Engineer: The target is the NERD domain-containing protein from Roseburia intestinalis, possibly one domain of it, and the binder is a nanobody. Residues are numbered sequentially along each chain as written.

Target sequence: MTKEAIEKLPEVMQSMTATLKHCSKDDASSDYMTESRLLAVNFDRFSKYYCQVVKIAQQPKTNDALYCTEDGKWYFVEFKNGSIKKDEIYWKIYDSLIMLIEAGMIPDYQFSRENISYILVYNKEKIMQEKQIKVNSAKNQIHRHIEQKQEKLFCLFELEKLQGYILDETNTYTKEQFEQLFVKKFEKLEGTDRK

Starting nanobody sequence: QVQLQESGGGLVQAGGSLRLSCAASGTLSGIFLMGWYRQAPGKERELVAGILNGVRLKYADSVKSRFTISRDNAKNTVYLQMNSLKPEDTAVYYCAAIRLGNELIAYWGQGTQVTVSS

This is the structural model for those sequences.
Amino acid sequence: MTKEAIEKLPEVMQSMTATLKHCSKDDASSDYMTESRLLAVNFDRFSKYYCQVVKIAQQPKTNDALYCTEDGKWYFVEFKNGSIKKDEIYWKIYDSLIMLIEAGMIPDYQFSRENISYILVYNKEKIMQEKQIKVNSAKNQIHRHIEQKQEKLFCLFELEKLQGYILDETNTYTKEQFEQLFVKKFEKLEGTDRK
Amino acid sequence: QVQLQESGGGLVQAGGSLRLSCAASGTLSGIFLMGWYRQAPGKERELVAGILNGVRLKYADSVKSRFTISRDNAKNTVYLQMNSLKPEDTAVYYCAAIRLGNELIAYWGQGTQVTVSS
């Protein structure tokens, strides 16, 4: 996020930024899903404070990061370095939206439908090394996509069904696709591209 | 750097009403929640009603439909209208302003006693 984009956020979020690298850390392996220094809102930090203020028993399950552009486009970014569960992915999207509305950060689902996109970043190599194949697993979906020789970008877990419903765009990227389609794009637009 | 002054507490019979007021002064930018908490003897302080991010109203389930929070932006004053009061509403009521940032910072009024007799 640029300074201009940060200034357009709700004021409480402007001090909760971290690098995408920091937000992408897999605690289990201590690996990072990206090396990007782009600033994003740390959703876990906001969710923790929100829970303390309103005194709810369970912290909302939120996405890892919120990235905002100067023109008011928001991106939920989720990093998964291992196995991916469909129910967890959907739960985090719903909790992120519910919390933002309940906290007064966005007015409603019309805002999210028009202005908030979702990106799931996954580690294809680790998924393809899984020994167990389940019908609805990410591994099985990736295999079917390859076998069908589809040229369009692939979307896991039918997440495209949320487009035009509660989100603007939904994408699932490998780490390499995320680097090319998101990180390099916004580093260039911000004038912070790594040279 | 935020000062809060409460008024309007007291003793009331069950079924009665009270209106609490909280005048805020100082640096009010960046306040996430402006509202009311209460603490009964031997219990933890709980959120009663709040205005989140200046726009969203939130109520505890136990006071929903009976209590109304409102704000006068010109006076930087928050009101709690308490109707159909019950003995279990007996507590010290605190006005609160909460800023979120690198840390959570809560500003409290001194509290006003509300006592509901049966």

All the structures and effects we discuss are computed, and no experiment has confirmed any of them. The first mutant carries N to H at position 53. What was N53 doing?

Analyst: N53 sits in CDR2, the second of the nanobody's three variable loops. Its side chain hydrogen-bonds to the backbone of the target's G104 and rests against the target's M105. The substitution is predicted to be strongly damaging, so N53 stays. The prediction settles on no clear placement for H53, so no new contacts can be read. Histidine is bulkier than asparagine, and the likely problem is that it doesn't fit this small polar slot.

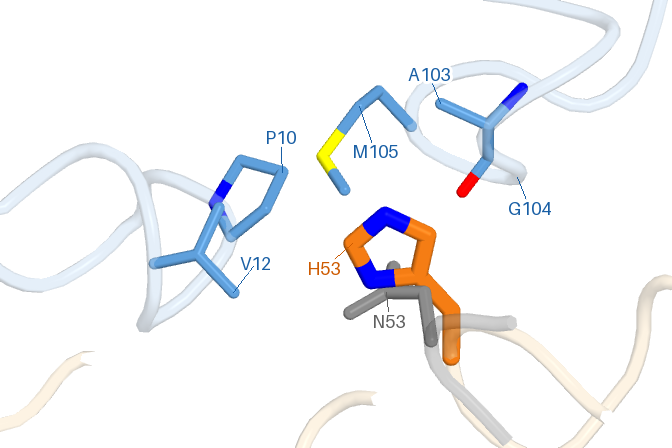
N to H at position 53, with the old side chain gray, the new one orange and the target's P10, V12, A103, G104 and M105 blue, the mutant being laid onto the earlier design's pose. Throughout, dashed lines are the polar contacts of just the one model drawn; the text follows the consensus of the predictions, so the two can differ.

Engineer: Next, a double mutant: L to N at position 33 and I to T at position 98.

Analyst: L33 is in CDR1 and I98 in CDR3, yet both lean on the same target residue, V53, in a helix. Together the substitutions are predicted to be severely damaging, and the working design is unchanged. Again no reliable arrangement emerges for the new residues. Both swaps put a polar side chain where a greasy one met a greasy valine, which probably costs hydrophobic contact. The pair can't tell us which swap hurts more.

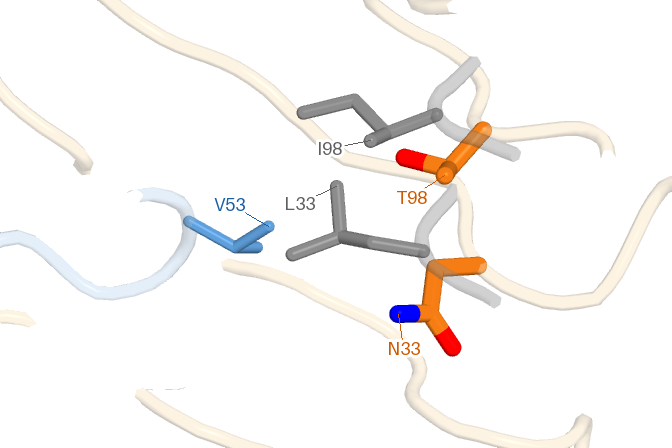
L to N at position 33 and I to T at position 98, laid onto the earlier design's pose, with the target's V53.

Engineer: What about K to T at position 58 with N to D at position 102?

Analyst: K58, in CDR2, forms a salt bridge with the target's E102 and lies along its V54. N102, in CDR3, hydrogen-bonds to the target's R45, while its backbone bonds to Y49. This mutant is predicted to be tolerated, ranking about level with the working design, so it isn't carried forward. T58 keeps no steady contact with the target. D102 holds the backbone bond to Y49 and gains a salt bridge with R45, and the binder's L52 now reaches V54. One plausible reading is that the new acid-base pair offsets the one lost at position 58.

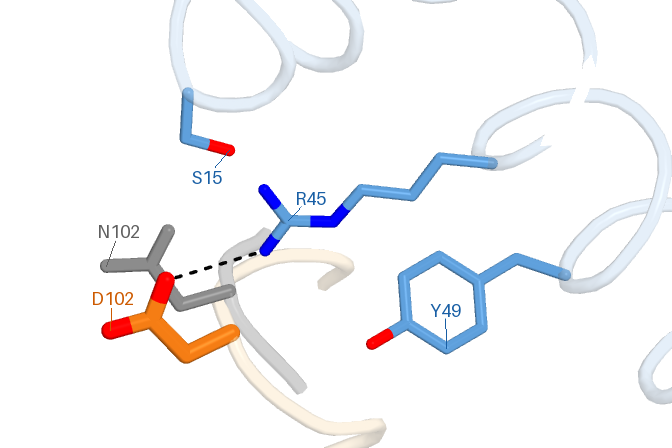
N to D at position 102, with the target's S15, R45 and Y49.

Engineer: Then L to I at position 52, together with N to R at position 53.

Analyst: These are CDR2 neighbors. L52 rests against the target's A103, and N53 makes the G104 backbone bond and the M105 contact described earlier. The combination is predicted to be highly damaging, and both original residues remain. No dependable pose is found for I52 or R53. Leucine to isoleucine is a mild change, while arginine is much larger than asparagine and charged, so crowding at position 53 is a reasonable suspicion, though the pair doesn't prove it.

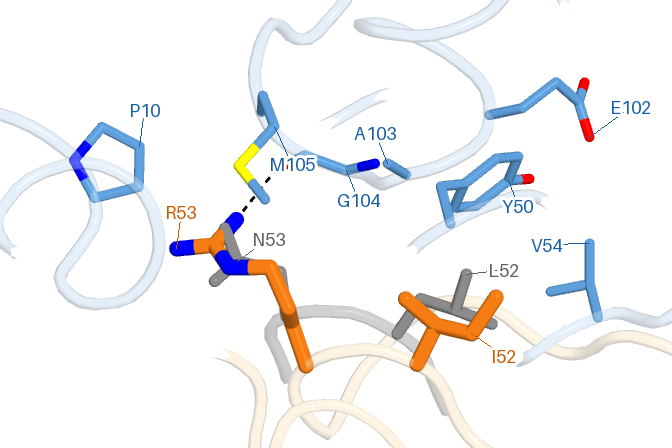
L to I at position 52 and N to R at position 53, with the target's P10, Y50, V54, E102, A103, G104 and M105.

Engineer: Now a single substitution in CDR1, F to W at position 32.

Analyst: F32 is a broad hydrophobic contact, touching the target's V12, Y50, V53, A103 and M105. Tryptophan here is predicted to be damaging, plainly though not drastically, and F32 is kept. Oddly, W32 holds all five contacts and adds a side-chain hydrogen bond to the backbone of A103, while the binder's L100 picks up V12. The contacts therefore don't explain the loss. They do show that a longer list of contacts needn't mean a better predicted interface.

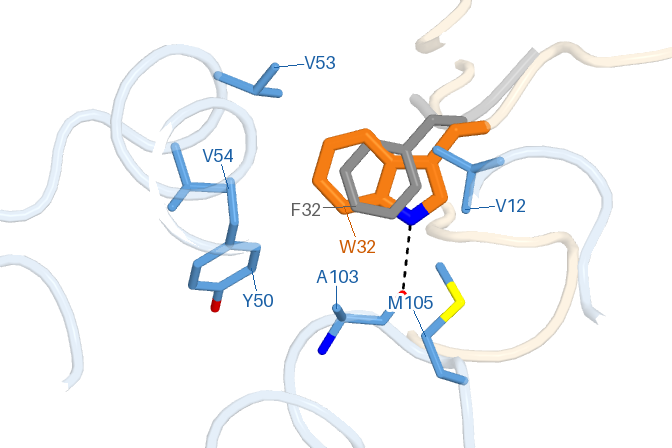
F to W at position 32, with the target's V12, Y50, V53, V54, A103 and M105.

Engineer: The next mutant pairs N to Q at position 53 with G to N at position 101.

Analyst: N53 still has its G104 backbone bond and M105 contact. G101, in CDR3, only comes near the target's S15, M16, R45 and Y49. The pair is predicted to be damaging, again by a clear margin, and isn't adopted. Q53 touches G104 and M105 but no longer makes the hydrogen bond, and the binder's V55 loses its contact with G104. N101 stays near S15, M16 and Y49, and L100 gains V12. Glutamine has asparagine's chemistry on a longer chain, so the lost bond may reflect size, but G101N could share the blame.

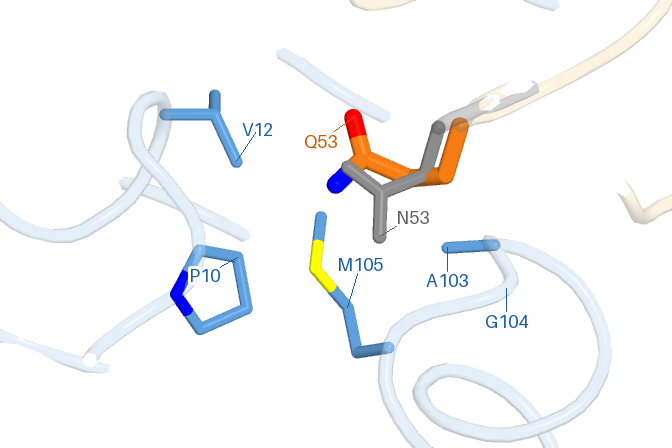
N to Q at position 53, with the target's P10, V12, A103, G104 and M105.

Engineer: Next, F to L at position 32 with K to R at position 58.

Analyst: F32 makes the five hydrophobic contacts already listed, and K58 has its salt bridge with E102 and its contact with V54. This mutant is predicted to be advantageous, and both substitutions enter the working design. L32 keeps only V12 and V53. R58 swaps the salt bridge for a hydrogen bond to the target's Y50 and still lies on V54, which L52 now reaches too. N102 loses its bonds to R45 and Y49. On paper that is a mixed exchange, so the contacts don't account for the gain, and neither substitution can claim it alone.

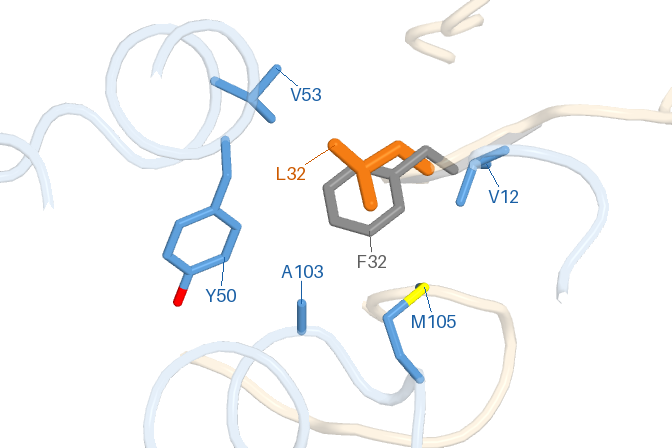
F to L at position 32, with the target's V12, Y50, V53, A103 and M105.

Engineer: From that design, L to V at position 32 and R to F at position 56.

Analyst: L32 touches V12 and V53. R56, in CDR2, forms a salt bridge with the target's E102 and lies against it. The double mutant is predicted to be very damaging, so L32 and R56 stay. Neither new side chain gets a trustworthy placement. Phenylalanine can't replace arginine's positive charge opposite an acidic residue, which probably contributes. Whether the shorter valine also matters is left open.

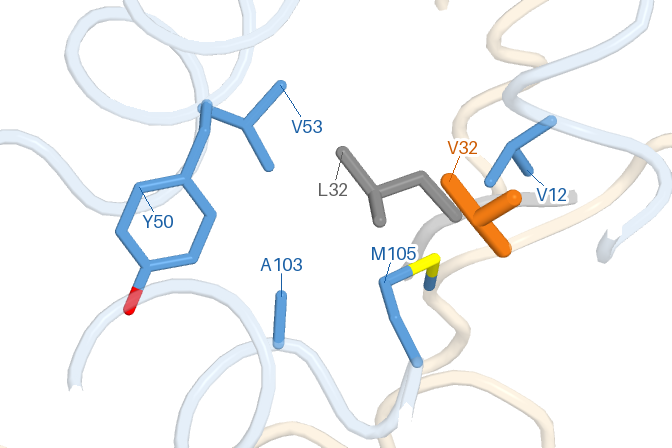
L to V at position 32, laid onto the earlier design's pose, with the target's V12, Y50, V53, A103 and M105.

Engineer: Now two CDR3 substitutions, L to I at position 100 and L to I at position 104.

Analyst: L100 sits among the target's V12, M16, F46 and Y49, and L104 touches Y49 and V53. The pair is predicted to be advantageous, and both isoleucines are carried forward. I100 keeps all its neighbors, and I104 adds Q52. N102 regains its bond to R45 and its backbone bond to Y49, while R58 gives up the one to Y50. Isoleucine is as greasy as leucine and similar in size, so the hydrophobic contacts survive, and the recovered polar bonds may supply the benefit. The two can't be credited separately.

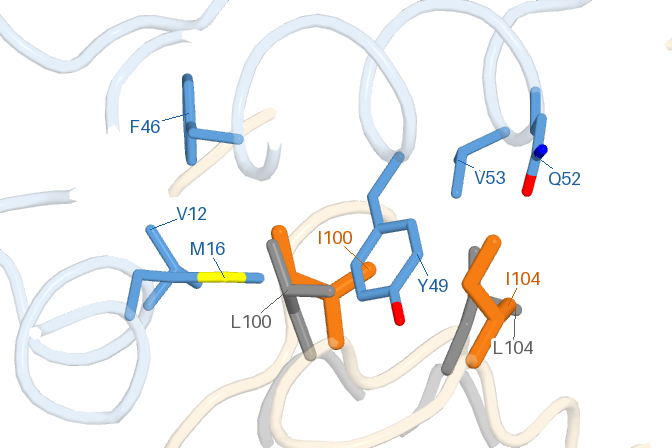
L to I at positions 100 and 104, with the target's V12, M16, F46, Y49, Q52 and V53.

Engineer: Next, a lone CDR1 substitution, I to F at position 31.

Analyst: I31 is at the edge of the interface, with only a loose approach to the target's V12. Phenylalanine is predicted to be advantageous, and it joins the working design. F31 itself gets no closer to the target. What changes is nearby: the binder's S29 now hydrogen-bonds to the target's E11. The gain belongs to this substitution, but its route seems indirect, perhaps through that new bond.

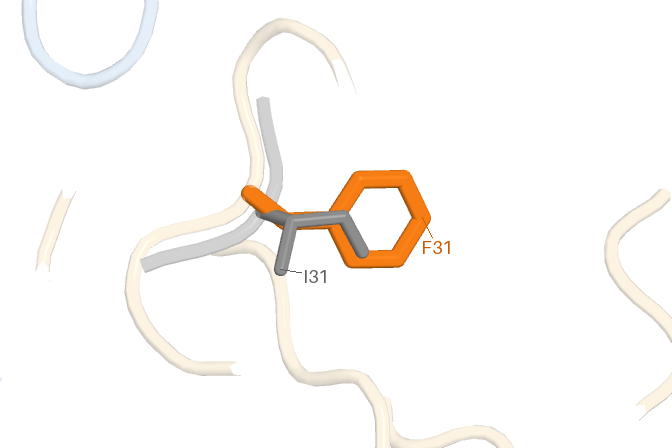
I to F at position 31, with no target residue close enough to be drawn.

Engineer: What does L to F at position 32 do in this newer design?

Analyst: L32 still touches V12 and V53. Phenylalanine is predicted to be severely damaging here, so leucine stays. F32 gathers more neighbors: V12, F46, Y50, V53, A103 and M105. Elsewhere, S29 loses its bond to E11, and I100 loses both its backbone bond to S15 and its contact with F46, gaining only V53. The larger ring probably wins its contacts at the expense of its neighbors'. Because this is a single substitution, it shows that the present design depends on leucine at 32.

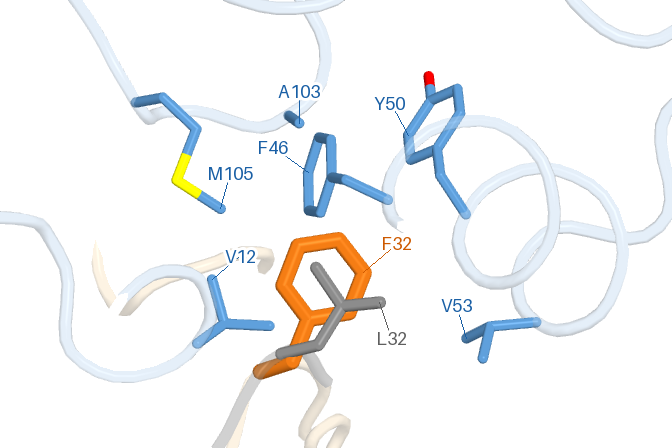
L to F at position 32, with the target's V12, F46, Y50, V53, A103 and M105.

Engineer: And L to F at position 32 combined with L to F at position 33?

Analyst: L32 has V12 and V53, and L33 shares V53. The double mutant is predicted to be heavily damaging, and both leucines remain. F32 collects the same six neighbors as before, and F33 still meets V53. I100 moves from F46 to V53, and I104 lets go of V53. Position 32 alone could account for the loss, so this says little about phenylalanine at 33, except that it doesn't rescue the design.

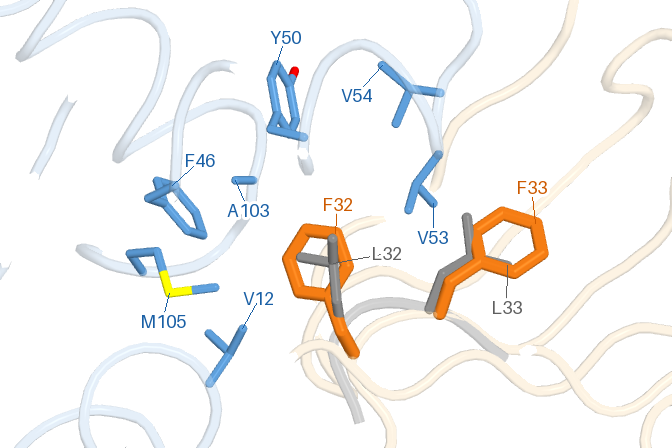
L to F at positions 32 and 33, with the target's V12, F46, Y50, V53, V54, A103 and M105.

Engineer: Then L to F at position 32 with R to K at position 58.

Analyst: That puts the starting residues back at both sites. L32 touches V12 and V53, and R58 now touches only V54. The mutant is predicted to be profoundly damaging and is set aside. K58 also lies on V54, without recovering its old salt bridge to E102. F32 makes its wide set of contacts, and the losses at S29 and I100 match those of F32 alone. The larger ring is again the likelier culprit, with lysine's part unresolved.

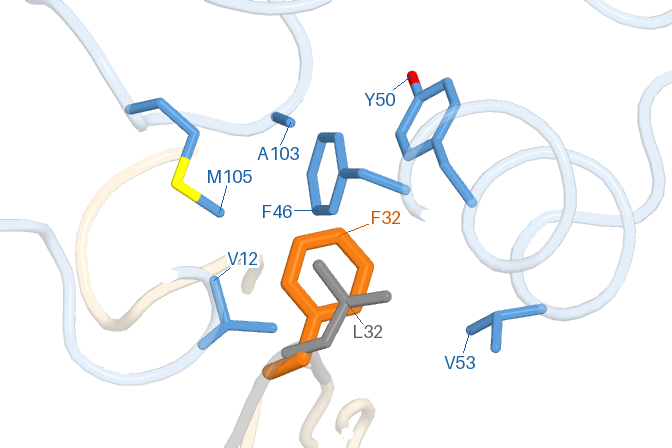
L to F at position 32, with the target's V12, F46, Y50, V53, A103 and M105.

Engineer: Next, L to Y at position 52 and G to Y at position 101.

Analyst: L52 now touches the target's Y50, V54 and A103, and G101's backbone hydrogen-bonds to R45. Two tyrosines are predicted to be extremely damaging, so L52 and G101 are retained. The new residues can't be placed with any certainty. Tyrosine is far larger than glycine and bulkier than leucine, so crowding is the simplest inference, at one site or both.

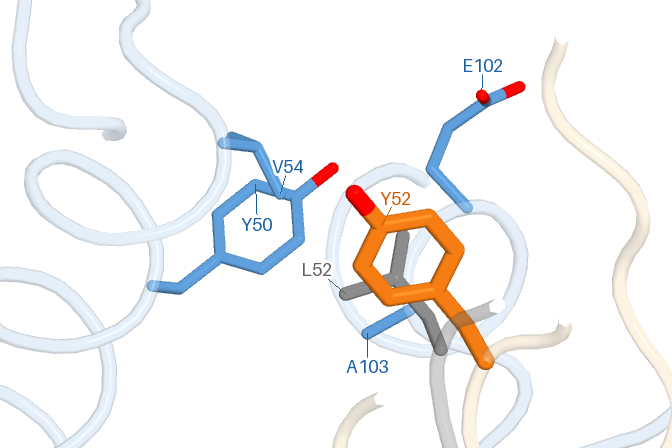
L to Y at position 52, with the target's Y50, V54, E102 and A103.

Engineer: Now G to R at position 30 with R to I at position 58.

Analyst: G30, in CDR1, passes close to the target's E11 and V12, and R58 lies on V54. The pair is predicted to be badly damaging and isn't kept. No firm contacts can be assigned to R30 or I58. An arginine near acidic E11 might have looked favorable by charge, so the contacts leave this result unexplained.

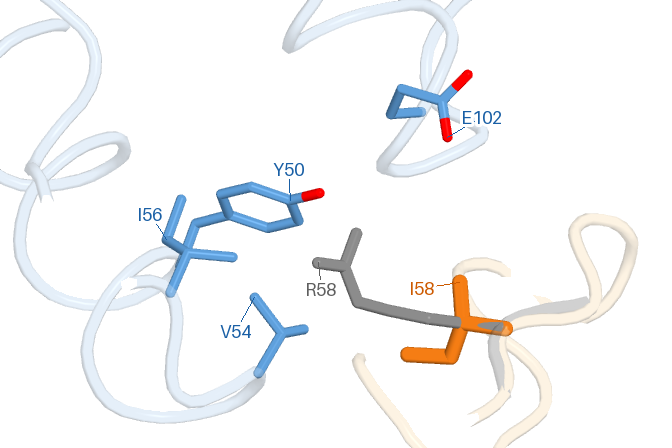
R to I at position 58, laid onto the earlier design's pose, with the target's Y50, V54, I56 and E102.

Engineer: And R to M at position 58 with I to L at position 98?

Analyst: R58 rests on V54, and I98 on V53. This mutant too is predicted to be acutely damaging, leaving the working design as it was. M58 and L98 keep those same contacts, and N53 and R56 gain side-chain bonds to the backbones of A103 and E102. However, the framework residue Y37 loses its bond to V53's backbone, L47 loses V54, and N53 loses its contact with G104. Those losses may outweigh the gains, but the pair doesn't reveal which substitution causes them.

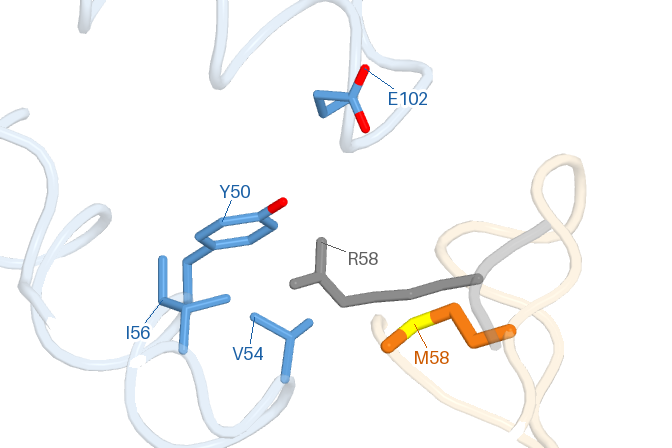
R to M at position 58, with the target's Y50, V54, I56 and E102.

Engineer: Which design is the overall best?

Analyst: The one holding F31, L32, R58, I100 and I104. It is predicted to be far better than the start.

Final nanobody sequence: QVQLQESGGGLVQAGGSLRLSCAASGTLSGFLLMGWYRQAPGKERELVAGILNGVRLRYADSVKSRFTISRDNAKNTVYLQMNSLKPEDTAVYYCAAIRIGNEIIAYWGQGTQVTVSS

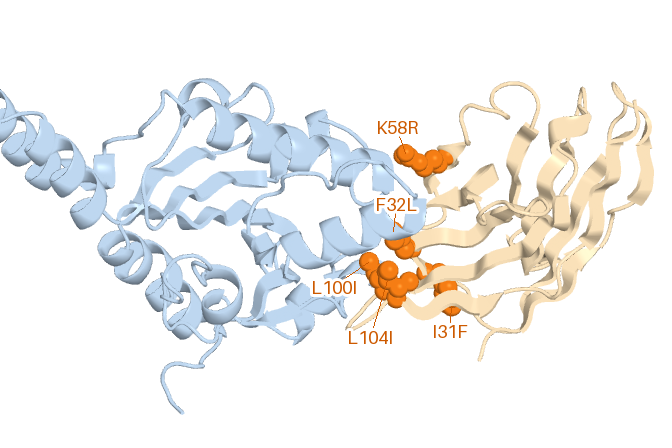
The whole final complex, with the target pale blue, the binder pale orange and the side chains that differ from the start shown as orange spheres.

Engineer: So what does this target want from a binder?

Analyst: The predictions favor a greasy core edged with specific polar bonds. L33 and I98 meet the target's V53, L52 meets Y50, V54 and A103, and I100 and I104 line the helix around F46, Y49 and V53. These positions call for nonpolar side chains; polar ones at 33 and 98 fail together. Leucine suits position 32 in the final design, where phenylalanine alone is damaging, and tryptophan already was in the start. F31 helps from the edge.

Around that core, N53 should stay: histidine alone is damaging, and arginine and glutamine fail in company. R56 offers positive charge to E102, and N102 bonds to R45 and Y49, though aspartate there is tolerated alongside T58. Arginine is the favored choice at 58, but that position was never tested alone. G30 and G101 are best left small, again on evidence from pairs only.

What to avoid is bulk in tight places, polar groups against V53, and trusting a new contact without checking what its neighbors lose.